How do you cover a protein surface that mixes greasy side chains with polar and charged ones? That is the problem posed by our target, cellulose synthase from Burkholderiales. The site offers leucines, a methionine and a phenylalanine on helices, a tryptophan and histidines on strands, and several charges among them.

Here is the target sequence, which may be one domain of the protein: MLSLRETIVDPTTLEYLGSRLASRQWTGFLGALAREFSDQLPEADLRALMHRVGARFASESALADCQSLDDVQFAMSKIWMAQDWGWVTVHEHDDSLHISHHCSPLSATFGQQASPWMAAFLEGAYQRWFEQLGAGKSLSVKQAGEPDAVGCVEFRLGR

And here is our starting design, an 82-residue minibinder: GVEEIIEVLEELLEFAEEQGDERGIYNILQAIAYYRRRLDESEEEVEEAFFAALLMYHILLEKYPEFAEELEEIYEELLALR

Structure prediction before any mutation:
């Protein structure tokens, strides 16, 4: 038995594996669609549209029987992993919840130009899910920063 | 800490490789790559890494229930890190 210590995960290898698993039926079309939208529409309008799309996704993917934040992050993460959209963690902080979306396919599927406004899809999904879980109307989910190169995006649920 | 949890992820990776599970391999490699950059050992980072390993374990168990006993050994290692 060989001890294969410290297999370094090369970012180029991860990019290759991700592109290999992406649906070829959709990738070219979605990329072209995203670029056309980026060229023709203001970013604010695209974010508003994606926010509504995210809310619709969450309404169609309702969470079941969540008793704790651990239940919430597990239930949401199972939905995301079934779509190959990464996973999510949720942490309480002083006056807010920090929502960290890990390894989404935003850039790989829609391109770098679209990734910032496509992130509003996640914002809308998390907003709707937390409303389902009883978050009051005075609380909202807001993106905190831009998506990183590996598709990680931060959000805050707060006032 | 995070290094020990990454070792559990590597065991889950070996299991996924034995099954030829390309999606499992990809997802676990993403987690390993992500948490290796964050060997900062904050309590939050440790909690996130632990959750990622637990998530990967549950997904593999649902997909390969016939290997539940083998996966249980890895799960017990993960719980020991709590």
């Amino acid at each position: 038995m060989l001890s294969l210590r410290e297999t370094i995960v090369d970012p180029t290898t991860l990019e290759y594996l991700g592109s290999r698993l992406a649906s070829r039926q959709w990738t070219g079309f979605l990329g072209a669609l995203a670029r056309e939208f980026s060229d023709q529409l203001p970013e604010a309008d695209l974010r508003a549209l994606m926010h509504r799309v995210g809310a619709r996704f969450a309404s169609e993917s309702a969470l079941a029987d969540c008793q704790s934040l651990d239940d919430v992050q597990f239930a949401m993460s199972k939905i995301w992993m079934a779509q190959d959209w990464g996973w999510v963690t949720v942490h309480e902080h002083d006056d807010s919840l920090h929502i960290s979306h890990h390894c989404s396919p935003l850039s790989a599927t829609f391109g770098q130009q679209a990734s910032p406004w496509m992130a509003a899809f996640l914002e809308g999904a998390y907003q709707r899910w937390f409303e389902q879980l009883g978050a009051g109307k005075s609380l909202s989910v807001k993106q905190a920063g831009e998506p990183d190169a590996v598709g990680c995006v931060e959000f805050r649920l707060g006032r | 800490g995070v290094e020990e949890i990454i070792e559990v992820l590597e065991e889950l990776l070996e299991f996924a490789e034995e099954q030829g599970d390309e999606r499992g391999i990809y997802n676990i490699l993403q987690a390993i790559a992500y948490y290796r950059r964050r060997l900062d050992e904050s309590e939050e980072e440790v909690e996130e890494a632990f959750f990622a390993a637990l998530l990967m374990y549950h997904i593999l168990l649902e997909k390969y229930p016939e290997f539940a006993e083998e996966l249980e050994e890895i799960y017990e290692e993960l719980l020991a890190l709590r």

Every structure and binding effect we discuss is computed, and none has been measured. The binder meets the target through its second and third helices. A script chooses the edits, and each mutant is built on and compared with the best design so far, which I call the reference.

The Y34H, E44I mutant is predicted to bind the target better than the starting design. On helix 2, Tyr34 hydrogen-bonds to the target's His102 and touches Cys152, whereas the smaller histidine rests against Cys103. On helix 3, Ile44 keeps the glutamate's contact with target His91 but gives up a hydrogen bond to His93. Fit may matter more here than those bonds, though we cannot divide the credit. Both edits enter the reference.

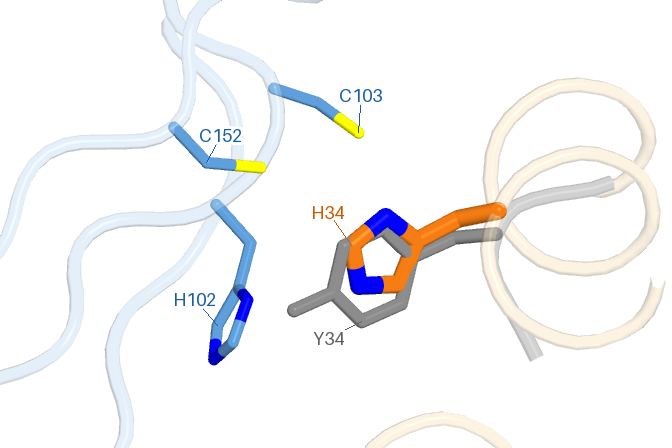
Y34H beside target His102, Cys103 and Cys152, with the old side chain gray, the new one orange and target residues blue. In every panel, a dashed line is a polar contact in that particular model; the text counts only contacts that most of the models share.

Against this target, the F51I, L54M mutant is a far worse binder than the reference, by prediction. Phe51, on helix 3, lies against the target's Gln73, Phe74, Ser77 and Thr89, and isoleucine loses Phe74 and Ser77. Position 54 makes no lasting contact either way, so the missing ring is the likelier cause. We keep neither edit.

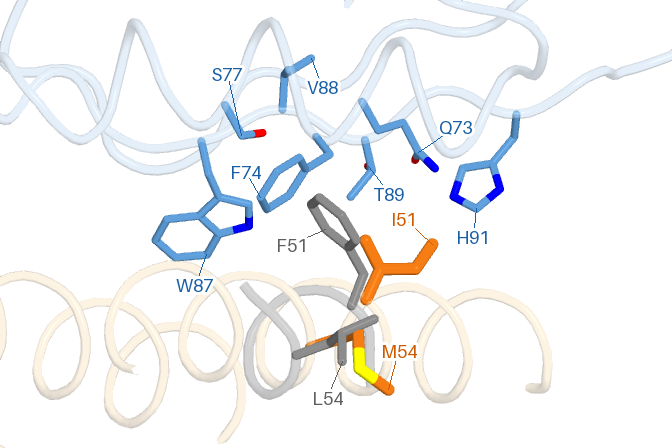
F51I and L54M, with target residues including Gln73, Phe74, Ser77 and Thr89.

Now take the binder carrying H34Y and R38K, which is computed to underperform the reference by a wide margin. Tyrosine trades target Cys103 for His102, Val150 and Cys152, recovering its hydrogen bond, while the binder's Glu48 loses its bond to target His91. Neither residue at 38 holds a contact. This hints that histidine suits position 34 better, and the reference stands.

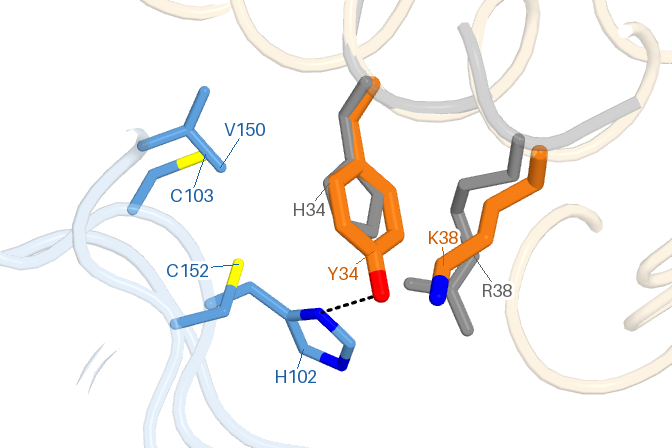
H34Y and R38K, with target His102, Cys103, Val150 and Cys152.

Try R37G with E48A, and modelled binding drops. Glu48, on helix 3, hydrogen-bonds to Thr89 and His91 on a target strand, which alanine cannot do. Arg37 only grazes target Val150, but glycine could loosen helix 2, so either edit might contribute. Both are left behind.

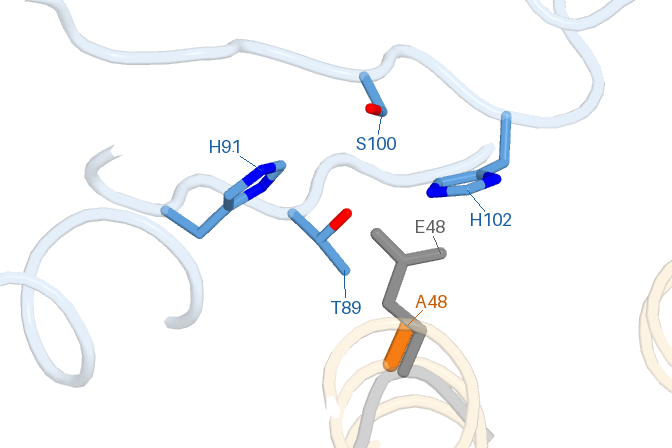
E48A opposite target Thr89, His91, Ser100 and His102.

Predicted binding after A33K, E48K, L54I and E62D is sharply reduced. Lys48 still lies against target Thr89 and His91, but hydrogen-bonds to Ser100 instead. Lys33 leans on target Leu14, Asp62 preserves the salt bridge to Lys78, and position 54 stays out of contact. Replacing a hydrogen-bond acceptor with a positive donor at 48 is a plausible cost, although it is not isolated. The reference is unchanged.

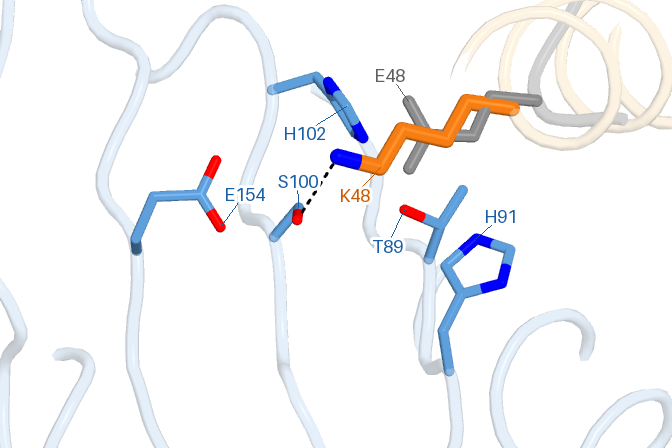
E48K among target Thr89, His91, Ser100, His102 and Glu154.

The Y26W, N27F, E48L, F51V mutant is expected to bind far worse. In the reference, Tyr26 covers target Leu17, Gly18 and Leu21, Asn27 touches Met81, and Glu48 and Phe51 hold the region around Thr89. The mutant cannot be placed reliably, so we have no new contacts to read. Perhaps adding bulk to one helix while stripping anchors from the other is too much. We discard it.

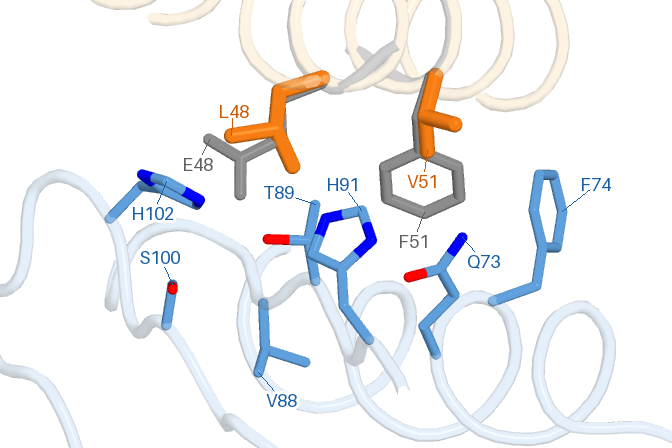
F51V and E48L laid onto the earlier design's pose, near target Gln73, Phe74, Thr89 and His91.

For this target, the Q30V, A33I mutant is a worse predicted binder than the reference. Val30 keeps the glutamine's contact with target Cys103 and adds Leu14, while Ile33 presses on Leu14, which alanine only brushes. Extra packing doesn't explain a loss, but both new residues branch at the beta carbon, which helices tend to dislike. Neither is retained.

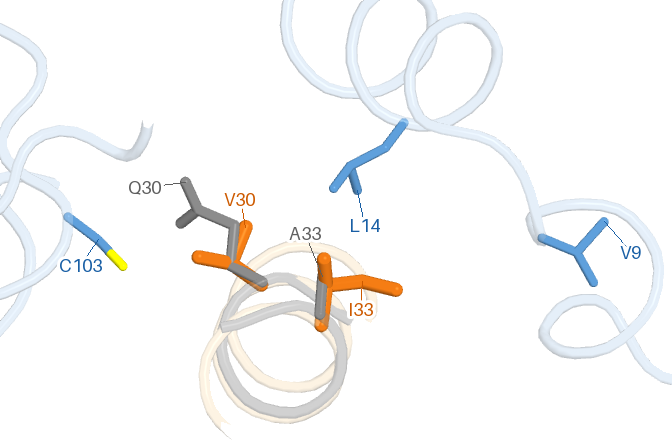
Q30V and A33I, with target Val9, Leu14 and Cys103.

Here is the binder carrying R23G and F51E, which falls far short of the reference in modelled binding. Arg23, on helix 2, touches target Leu21, bonds to the Ala82 backbone and pairs with Asp84; glycine surrenders nearly all of that. Glu51 leaves the phenylalanine's patch to bond with target His91, and the binder's Glu48 loses its hydrogen bonds. Both helices seem to lose their grip, so we keep the reference.

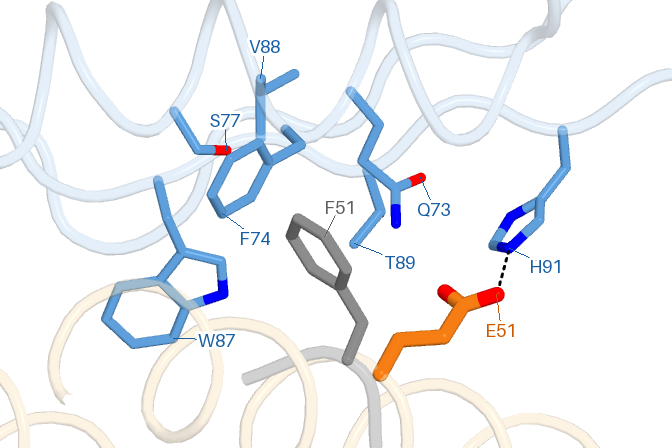
F51E, with target residues including Phe74, Ser77, Thr89 and His91.

Try E22F with M56F, and computed binding drops steeply. Phe22 spreads over target Leu17, Arg20 and Leu21, at the price of the glutamate's salt bridge to Arg20. Phe56 meets target Met81 and Trp87, just as methionine does. The lost charge pair could be responsible, or a rigid ring may fit poorly where a flexible chain sits comfortably. Both edits are dropped.

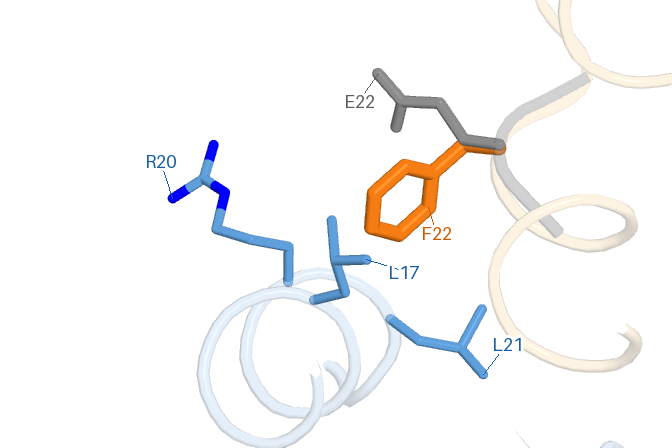
E22F beside target Leu17, Arg20 and Leu21.

Binding after Q30Y and H58E is improved, in the prediction. Where Gln30 touches target Cys103, tyrosine also reaches Leu14, Trp87, His102 and Val150, and hydrogen-bonds to the Cys103 backbone. A ring with a polar tip seems well suited to this mixed patch. Glu58 lies against target Phe74, as histidine does, and may contribute too. This mutant becomes the reference.

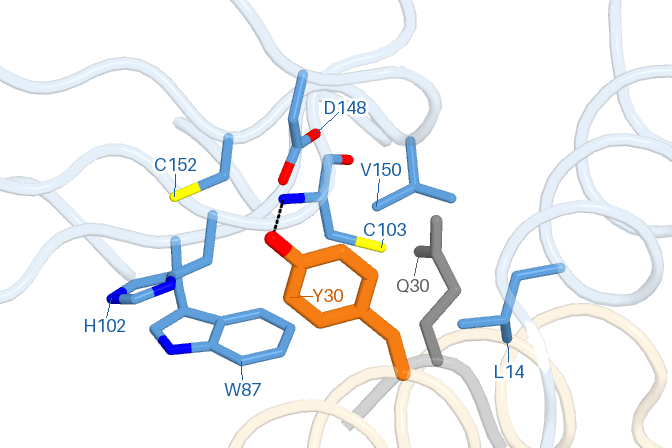
Q30Y among target residues including Leu14, Trp87, His102, Cys103 and Val150.

The R23V, N27Y, I44G, E62Y mutant is predicted to bind worse. Tyr27 turns the asparagine's glancing contacts with target Met81, Trp87 and Cys103 into full ones and bonds to the Gly86 backbone. But Val23 loses the salt bridge to target Asp84, Tyr62 loses the one to Lys78, and Gly44 scarcely reaches His91. Those losses may outweigh the new packing, and nothing carries forward.

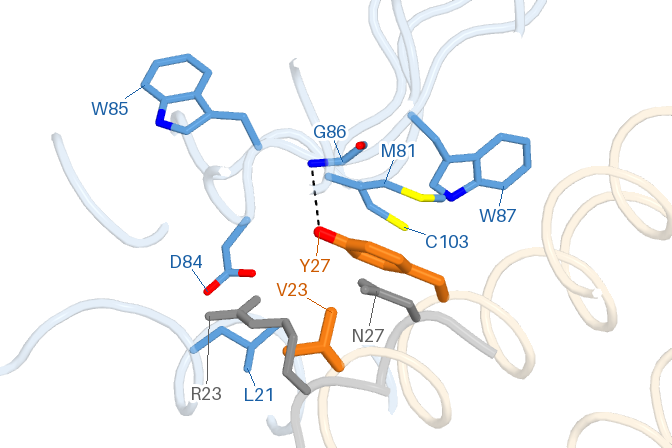
N27Y and R23V, with target residues including Leu21, Met81, Asp84, Gly86 and Trp87.

Toward the target, the Y26L, N27K, Y30Q, A31I mutant is a better computed binder than the reference. Lys27 now pairs with target Asp84 and bonds to the Met81 backbone. Leu26 trades the tyrosine's broad footprint for target Arg20 and Leu21, Gln30 retains only Trp87 and Cys103, and Ile31 puts a larger side chain than alanine against Trp87. The whole binder shifts, so the gain may reflect a new fit that can do without Tyr30. All four edits go into the reference.

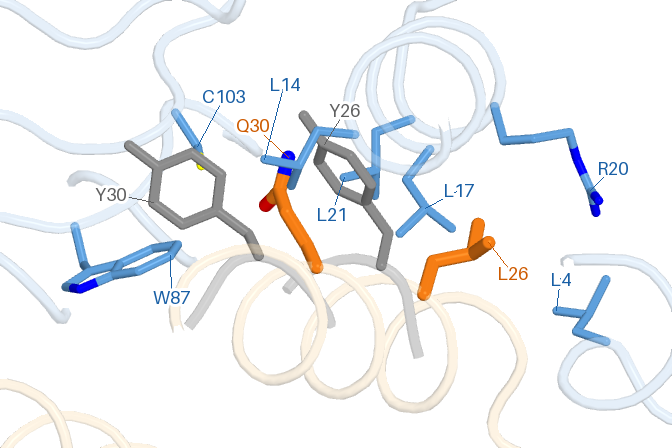
Y30Q and Y26L, with target residues including Leu14, Arg20, Leu21, Trp87 and Cys103.

Consider the binder carrying L26Y and A33Q, which underperforms the reference in predicted binding. Tyrosine leaves target Arg20 and regains Leu14, Leu17 and Gly18, while Gln33 adds Val9 to the alanine's contact with Leu14. Meanwhile the binder's Arg23 loses its bond to the target's Arg20 backbone, and Gln30 comes off Trp87. Larger residues may disturb the shifted fit. We keep neither.

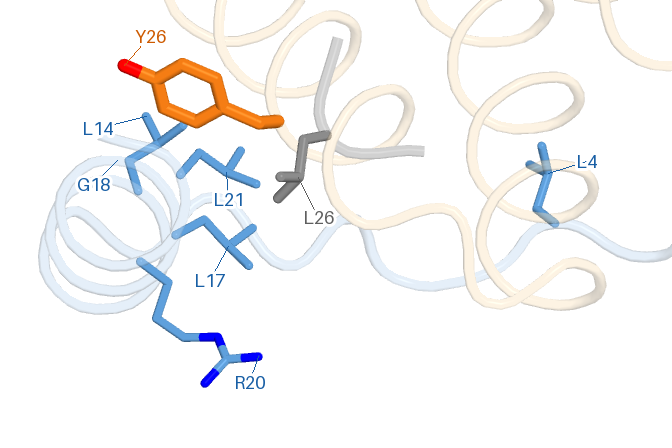
L26Y near target Leu14, Leu17, Gly18, Arg20 and Leu21.

Try I25V with L54M, and modelled binding holds about steady. Position 25 makes no persistent contact with either side chain. Leu54 by now touches target Phe74, and methionine, similarly greasy, does the same. That tolerance supports our earlier suspicion of F51I, albeit in a different background. The reference stays.

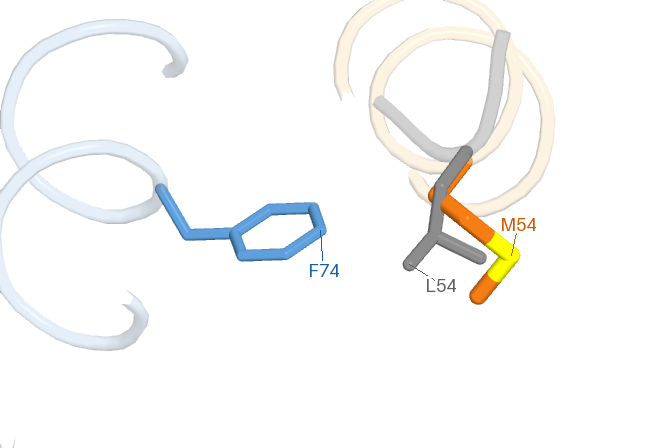
L54M beside target Phe74.

Expected binding after L26Q and A33V is reduced. Gln26 touches target Arg20 and Leu21, as leucine does, and Val33 adds Thr13 to Leu14, while the binder's Tyr35 loses target Trp87. A polar amide may be a poorer partner for Leu21, or position 33 may need to stay small. We set both edits aside.

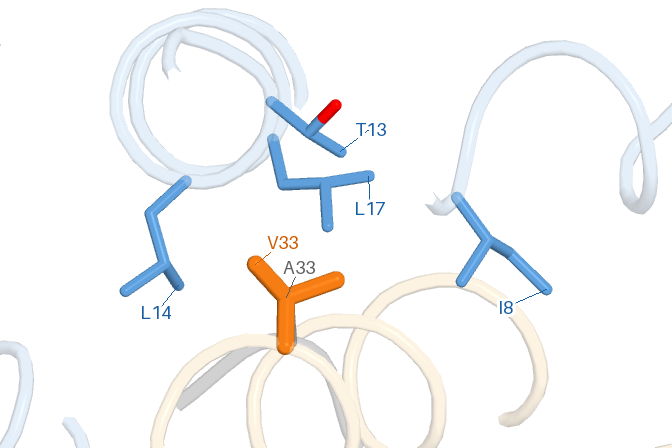
A33V near target Ile8, Thr13, Leu14 and Leu17.

The R38W, L55I mutant binds far worse, according to the prediction. On helix 3, Ile55 keeps target Phe74 and Ser77 but exchanges Trp87 for Met81, and neighboring Phe51 loses target Thr89. Trp38 lacks even the arginine's faint touch on target His102. Moving a branch point may upset close packing, although these modest changes don't fully explain so large a loss. Neither edit survives.

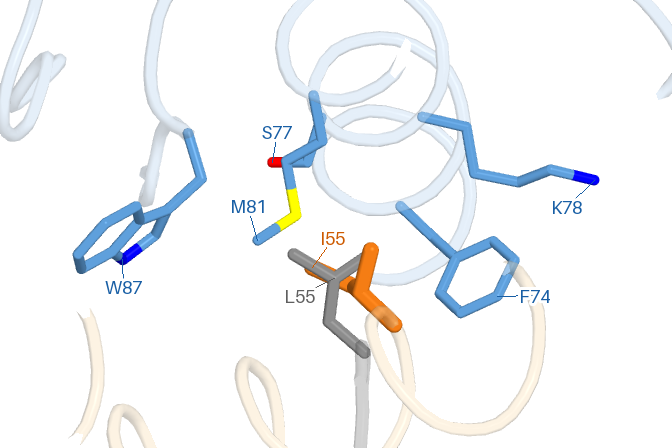
L55I among target Phe74, Ser77, Lys78, Met81 and Trp87.

Against the target, the R23F, L29D mutant is a worse modelled binder than the reference. Phe23 still touches target Leu21, but cannot make the arginine's salt bridge to Asp84 or its bonds to the Arg20 and Leu21 backbone. Asp29 keeps the leucine's contact with target Leu17, placing a charge against hydrocarbon. Either could hurt, and both are rejected.

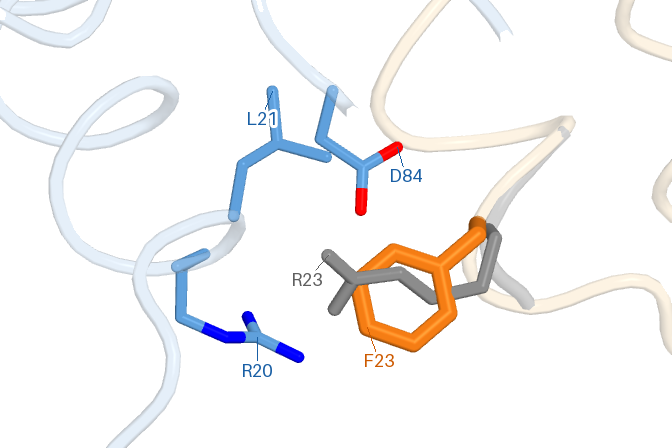
R23F beside target Arg20, Leu21 and Asp84.

That leaves our overall best design: GVEEIIEVLEELLEFAEEQGDERGILKILQIIAHYRRRLDESEIEVEEAFFAALLMYEILLEKYPEFAEELEEIYEELLALR

It carries Y26L, N27K, A31I, Y34H, E44I and H58E, with position 30 back at glutamine. It is predicted to bind far better than the start, and its interface is modelled with confidence.

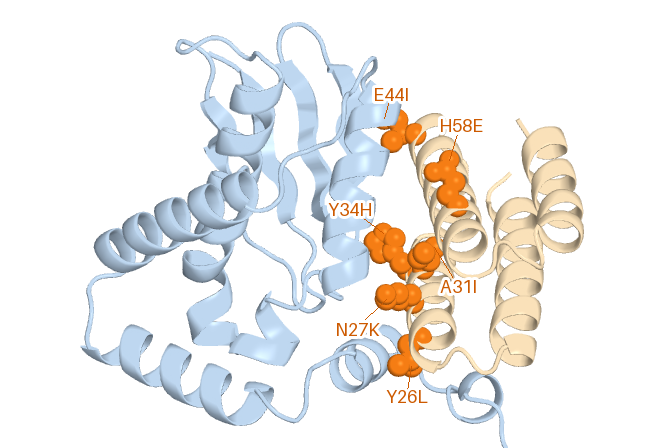
The final complex, with the target pale blue, the binder pale orange and side chains that differ from the start as orange spheres.

So what does this target want? The edits come in groups, so the lessons for single positions are inferences. On helix 2, the predictions favor positive Arg23 and Lys27, pairing with target Asp84 and bonding to nearby backbone. They favor aliphatic Leu26, Leu29 and Ile31 against target Leu21, Leu17 and Trp87, a small Ala33 beside Leu14, and His34 at His102 and Cys103. Position 30 can take glutamine or tyrosine, apparently depending on its neighbors.

On helix 3, they favor Ile44 against target His91, Glu48 hydrogen-bonding to Thr89 and His91, and hydrophobic Phe51 and Leu55 over Phe74 and Ser77. The binder's Ile59 covers target Met81, while Glu58 and Glu62 pair with Lys78.

The predictions argue against removing the ring at 51, replacing Arg23 or Glu48, enlarging Ala33, or trading salt bridges for greasy bulk. Extra contact often accompanies weaker predicted binding here, so ask whether each side chain suits the shape and charge of what it touches.